Editing a minibinder against a DUF1330 domain-containing protein

The target, a DUF1330 domain-containing protein from Actinomycetes, is modeled with this sequence: MTAPAYVLVRSDDLQLTPELGEYVRSVDASLTAYGAEILVQNLPARVLEGSWGGFVTLLRFADPASAERWYDSPEYRAVRHLRQQSSTPTAIIVEGVAPGHISADLADIFGLR

The starting binder has 82 residues: GKLTEEEKSFEKNIERNYETLEKLFKEFKEKGSMTKKERLNIEDLMAFLARYSEIFAERTGDSSLEKEILKTIKEVKKAIGN

Predicted starting complex, target first:
Amino acid sequence: MTAPAYVLVRSDDLQLTPELGEYVRSVDASLTAYGAEILVQNLPARVLEGSWGGFVTLLRFADPASAERWYDSPEYRAVRHLRQQSSTPTAIIVEGVAPGHISADLADIFGLR
Amino acid sequence: GKLTEEEKSFEKNIERNYETLEKLFKEFKEKGSMTKKERLNIEDLMAFLARYSEIFAERTGDSSLEKEILKTIKEVKKAIGN
């Protein structure tokens, strides 16, 4: 089983433009084509410590390659600009861990045990 | 209470979109009609404002903005015939 990948989008200054409406109604095709699961969509974060802002969208993909292919795909590129022009976005890919991973596994990487 | 910085930003975002809804509704009332694109935008704005003003009220304990927005949404829905 491969480790999943996550795409996190932070949208600052979100504007409900007609273009954002078009994006929301059309983006599912690209997500379905690349196996994305929407886990969070445009919800405000609650800050526990430090600083954060904007609205958060979180997508899960089967693996990092699928997330990268989706982001640069013809399907997503056809609508990507509609989201980008309706907010001040930050988007990142974060690779997950293999099933069964525990925090102590990180200790071996850092030489802590 | 005192709003955190992210709560202030959230409030400003809600207010900016609320001003947009009010502007579009005023234009509709003056013209007597709206385009399909304008109707969809008004509907999207109403859905956003209803949901996120509710979240804001729940997080802050202050429902005054939500109450104002919901009253406007009711007026808009009545006027546009949905």

Two binder helices face the site, which includes the target's loop at L14 to T17, helical residues from P18 to R25, the stretch from N42 to V47, and F55 on a strand. All structures and effects on binding are computed, and none has been tested by experiment. Each round edits the working design, the best so far.

Round 1 makes E6L, F10N, N17S and K37F. Binder E6 touches target V47, F10 lies on target P44 and F55, N17 hydrogen-bonds to the target backbone at L14 and L16, and K37 meets target P18 and E19. The calculation strongly disfavors the variant and cannot place it reliably. Lost nonpolar and polar contacts may both contribute, and the starting design is retained.

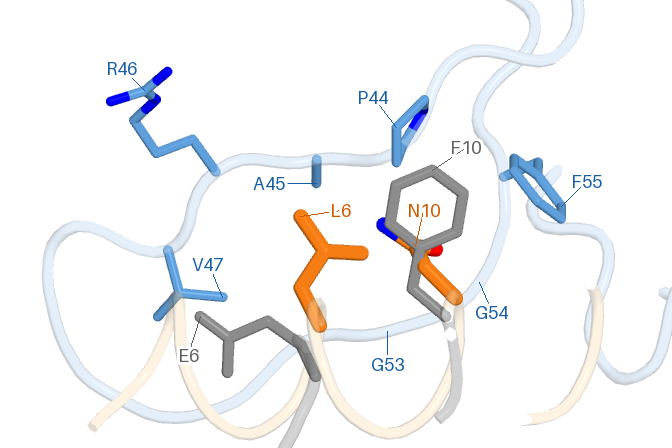
E6L and F10N, laid onto the earlier pose near target P44, V47 and F55, with old side chains gray, new ones orange and target residues blue. Only one of the repeated predictions is pictured each time, with dashes for its possible hydrogen bonds; only those that persist from model to model count as bonds in the text.

Round 2 makes N13F, N41Y and R59W. Binder N13 hydrogen-bonds to the target backbone at L14, N41 at L16, and R59 at P44 and A45, close to the similarly charged target R46. Predicted affinity is higher, and this becomes the working design. F13 lies against target L14, L16 and F55, Y41 keeps the backbone bond and covers target T17 and P18, and W59 rests along target P44 to R46. Added burial and less charge repulsion probably outweigh the lost polar contacts, including those of binder R16 and N17.

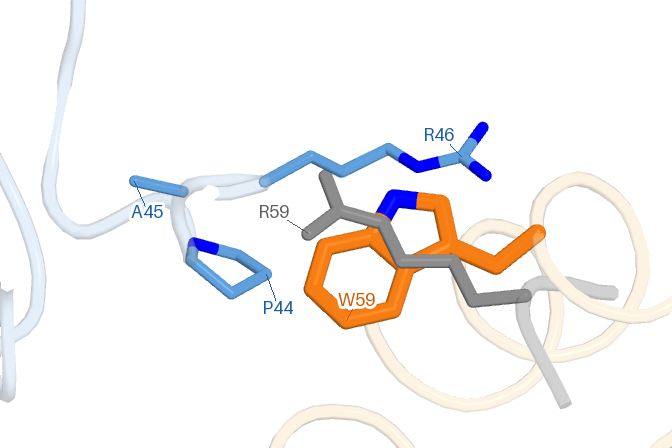
R59W beside target P44, A45 and R46.

Round 3 combines F13H, Y41K, D44A and Y52I. Binder F13 and Y41 flank target L16, D44 forms a salt bridge with target R25, and Y52 touches target L16, P44 and F55 while bonding to the N42 backbone. The variant comes out far behind in the prediction and is dropped. It has no dependable binding position, perhaps because several anchors change at once.

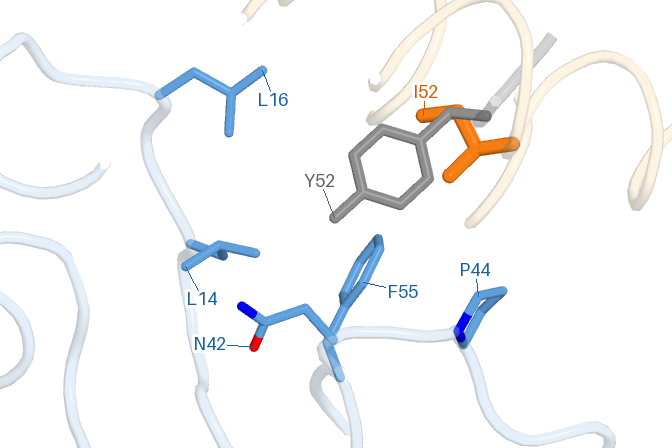
Y52I with target L16, N42, P44 and F55.

Round 4 makes F48W alone, where the phenylalanine touches target L16, L20 and V24. The edit is predicted to improve binding and is kept. W48 contacts target L16, L20 and G21, and binder Y41 now also leans on target L16. The broader ring may suit the surface left open by glycine's lack of a side chain.

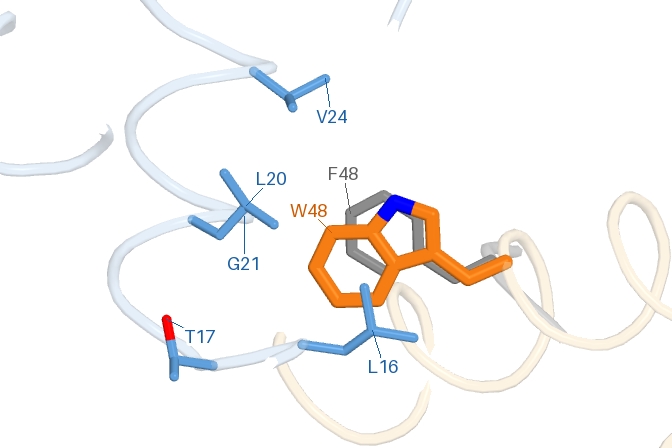
F48W among target L16, L20, G21 and V24.

Round 5 makes G1N, E27D, Y41N and W48F. Binder G1 and E27 have no lasting target contact, while Y41 covers target L16 to P18 and W48 meets target L16, L20 and G21. Predicted affinity is lower, so the working design stands. N41 touches only target P18, without the backbone bond, and F48 regains target V24. These two smaller side chains are the likelier causes.

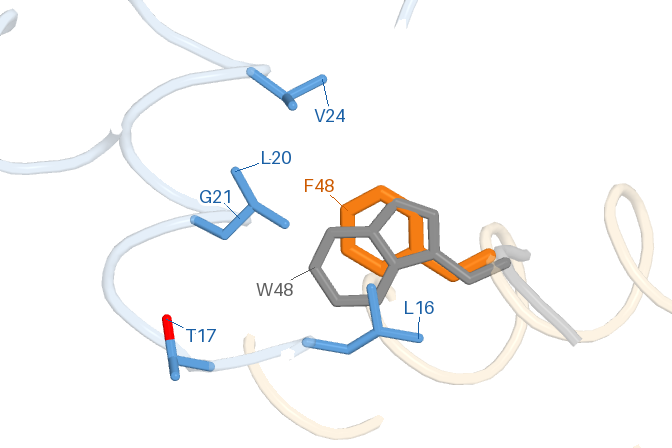
W48F near target L16, L20, G21 and V24.

Round 6 tries Y41I, replacing the tyrosine that lies along target L16 to P18 and bonds to the L16 backbone. The edit is predicted to destabilize the complex and is set aside. I41 reaches only target P18, which suggests that hydrophobicity alone cannot replace tyrosine's reach and hydrogen bond.

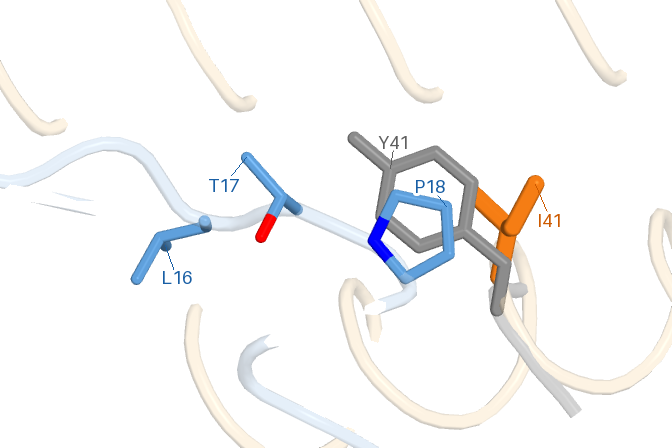
Y41I beside target L16, T17 and P18.

Round 7 makes L45Y, at a leucine that only grazes target L16. Predicted affinity is much lower, and leucine stays. Y45 presses on target L16, while binder Y41 loses its packing there. The ring may crowd its neighbors, though the contacts hardly explain so large an effect.

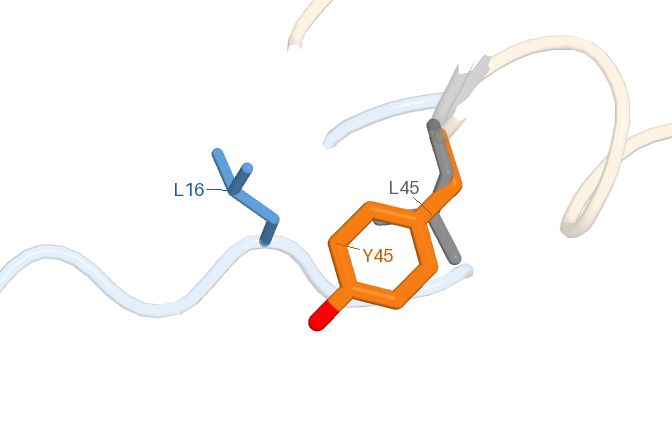
L45Y next to target L16.

Round 8 combines F13L, Y41S, L45S and I55V. Binder F13, Y41 and L45 surround target L16, and binder I55 rests on target P44. The set is strongly disfavored by the calculation and discarded. L13 keeps the phenylalanine's partners, but S41 and V55 only brush the target, S45 loses touch, and binder Y52 leaves target P44. Smaller side chains probably leave the interface underfilled.

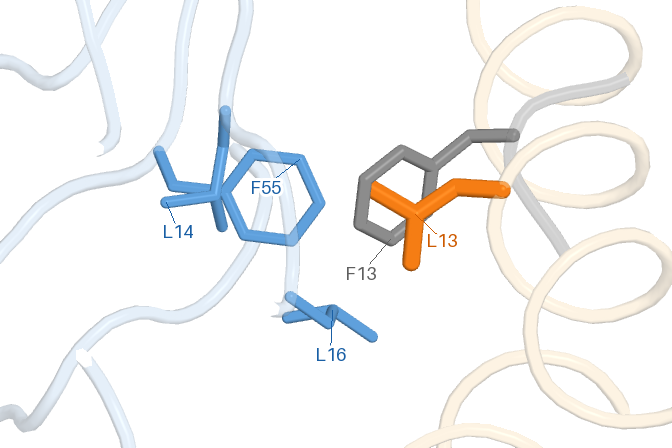
F13L with target L14, L16 and F55.

Round 9 makes E7D, L40I, W48F and W59R. Binder E7 has no regular partner, L40 touches target R25, W48 sits by target G21, and W59 spans target P44 to R46. The variant comes out behind in the prediction and is not kept. R59 bonds to the backbone of target P44 but returns a positive charge near target R46, and binder Y52 and I55 lose that proline. Repulsion and looser packing may both count.

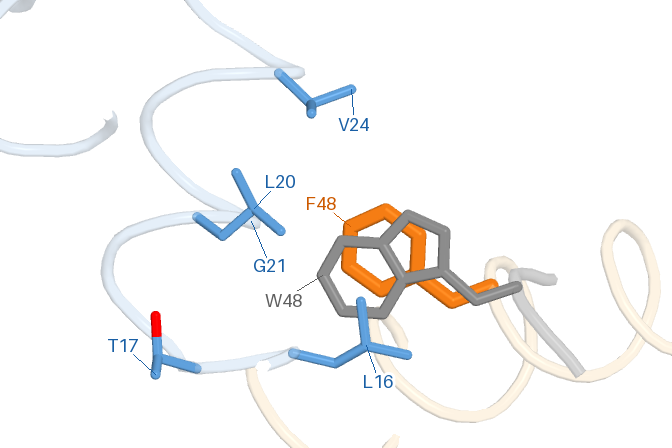
W48F facing target L16, L20, G21 and V24.

Round 10 introduces F13P, L40F, L45V and W59H. Binder F13 contacts target L14, L16 and F55, L40 meets target R25, L45 skims target L16, and W59 covers target P44 to R46. Together the edits are predicted to impair binding greatly, and none is kept. P13 retains only target F55, H59 retains only target R46, and binder W48 loses target L20 and G21. Proline may also distort the first helix, since it cannot donate a backbone hydrogen bond.

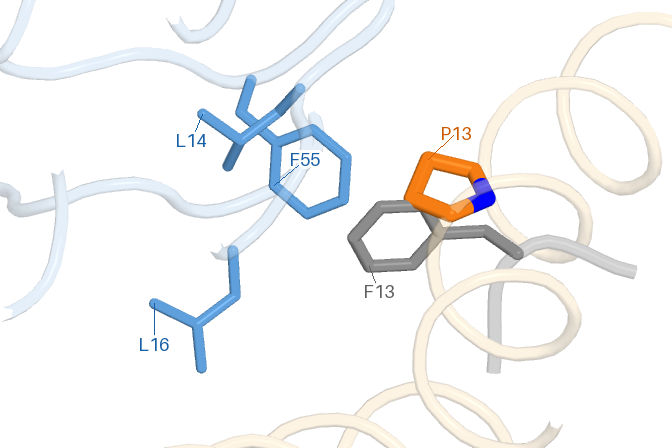
F13P near target L14, L16 and F55.

Round 11 makes E6V, F13I and Y41F. Binder E6 touches target V47, F13 bridges target L14, L16 and F55, and Y41 bonds to the backbone of target L16. Predicted affinity is far lower, leaving the working design unchanged. V6 still meets target V47, but I13 reaches only target F55. F41 packs as tyrosine does but lacks the hydroxyl for the hydrogen bond. Either loss could matter.

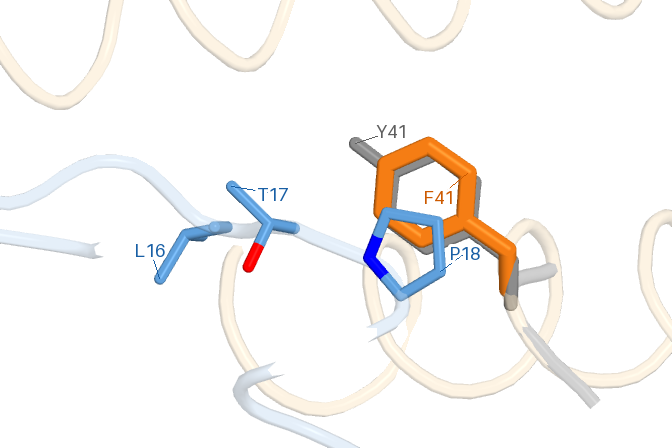
Y41F alongside target L16, T17 and P18.

Round 12 combines E6S, R51F and I55E. Binder E6 lies against target V47, R51 brushes target L43, and I55 touches target P44. Predicted binding is about the same, and the edits are not adopted. S6 bonds to the backbone of target V47 and F51 settles on target L43, while binder E55 and Y52 lack the contact with target P44. Gains and losses may cancel.

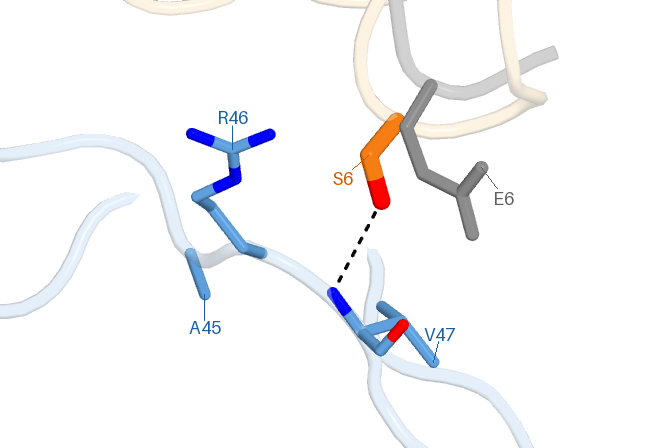
E6S by target A45, R46 and V47.

Round 13 makes E6D, F10L, E19K and L40I. Binder E6 meets target V47, F10 meets target P44 and F55, L40 meets target R25, and binder E19 has no consistent partner. The calculation favors this variant, which becomes the working design. Binder D6 and E7 both form salt bridges with target R46, and D6 bonds to the backbone of target V47. L10 keeps only target P44, and I40 just grazes target R25. The new polar contacts plausibly outweigh the lighter packing, although no edit is isolated.

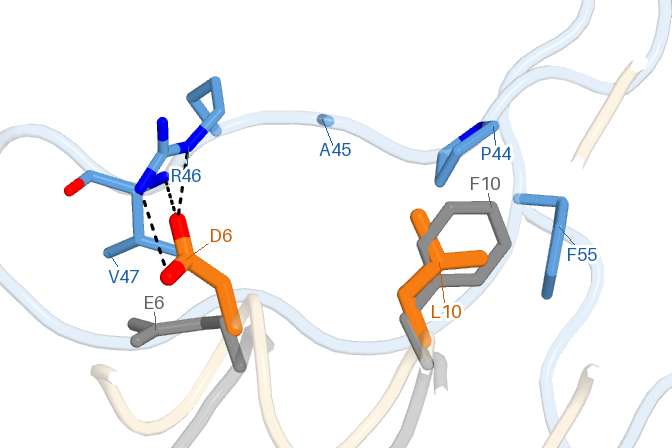
E6D and F10L with target P44, R46, V47 and F55.

Round 14 tries Y52A, at the tyrosine that contacts target L16, P44 and F55 and bonds to the N42 backbone. The edit is predicted to impair binding, so tyrosine remains. A52 makes no lasting contact. Binder W48 picks up target L14 and N42 while losing G21, which apparently does not compensate for the missing ring and hydroxyl.

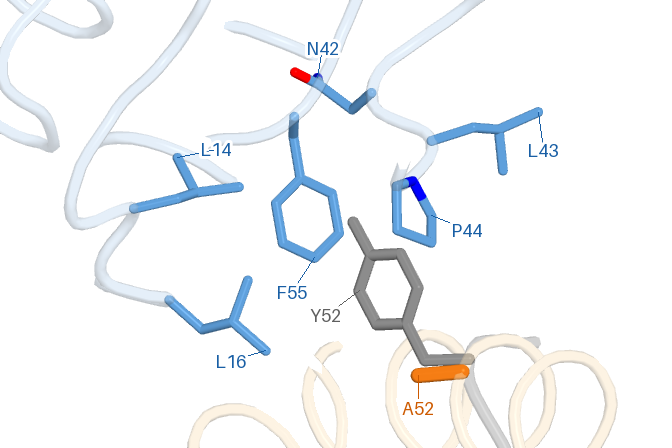
Y52A amid target L16, N42, P44 and F55.

Round 15 makes M34L, Y41H and W48F. Binder M34 sits in a loop without a steady target partner, Y41 lies along target L16 to P18, and W48 touches target L16, L20 and G21. The variant is disfavored by the calculation and dropped. H41 keeps target T17 and P18 but neither touches nor bonds to target L16, and F48 misses target G21. Both changes may contribute.

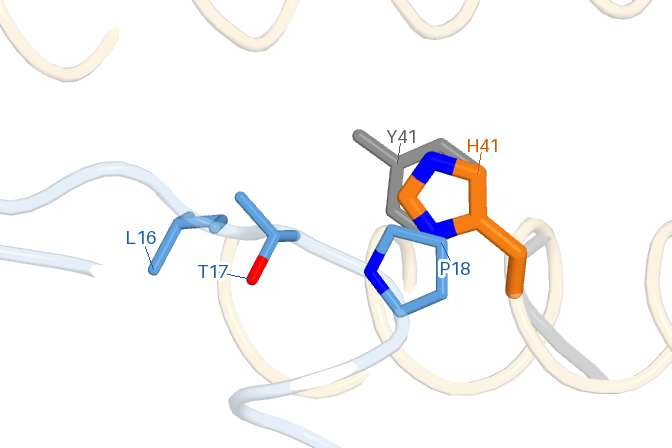
Y41H against target L16, T17 and P18.

Round 16 makes W48F alone, at the tryptophan covering target L16, L20 and G21. Predicted affinity is lower, and tryptophan stays. F48 keeps both target leucines but loses G21. This mirrors round 4 and supports the inference that the larger ring fits better here.

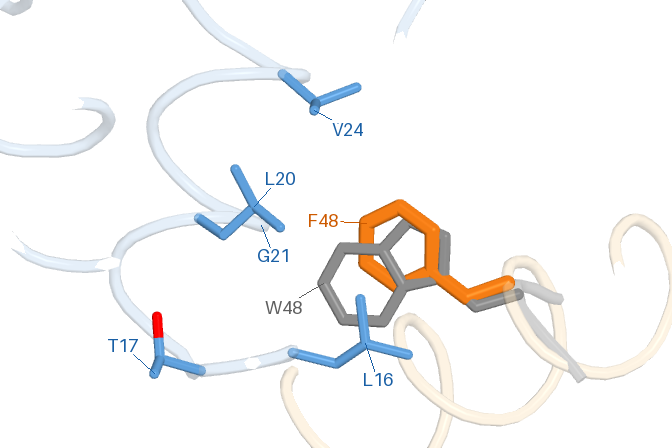
W48F beside target L16, L20, G21 and V24.

The best design comes from round 13 and is far ahead of the start in the prediction. It carries E6D, F10L, N13F, E19K, L40I, N41Y, F48W and R59W: GKLTEDEKSLEKFIERNYKTLEKLFKEFKEKGSMTKKERIYIEDLMAWLARYSEIFAEWTGDSSLEKEILKTIKEVKKAIGN

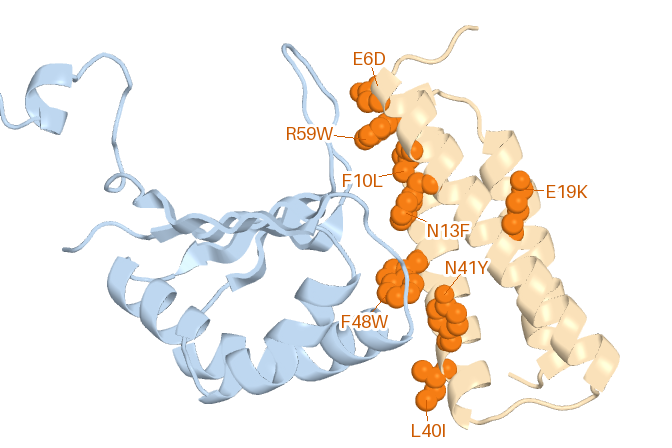
The whole final complex, with the target pale blue, the binder pale orange and side chains that differ from the start as orange spheres.

The predictions favor a binder that surrounds target L16 with aromatic rings. Single edits support tryptophan at binder position 48 and tyrosines at 41 and 52, which combine packing with hydrogen bonds to the target backbone. Evidence from combined edits supports binder F13 against target L14, L16 and F55, binder W59 along target P44 to R46, and acidic binder D6 and E7 beside target R46. Binder D44 pairs with target R25 and binder I55 covers target P44, though neither is tested alone.

The predictions argue against shrinking the aromatic side chains at binder positions 41, 48 and 52, or putting tyrosine at 45. Less directly, they discourage replacing binder F13, removing the hydroxyl of binder Y41, and placing a positive charge beside target R46.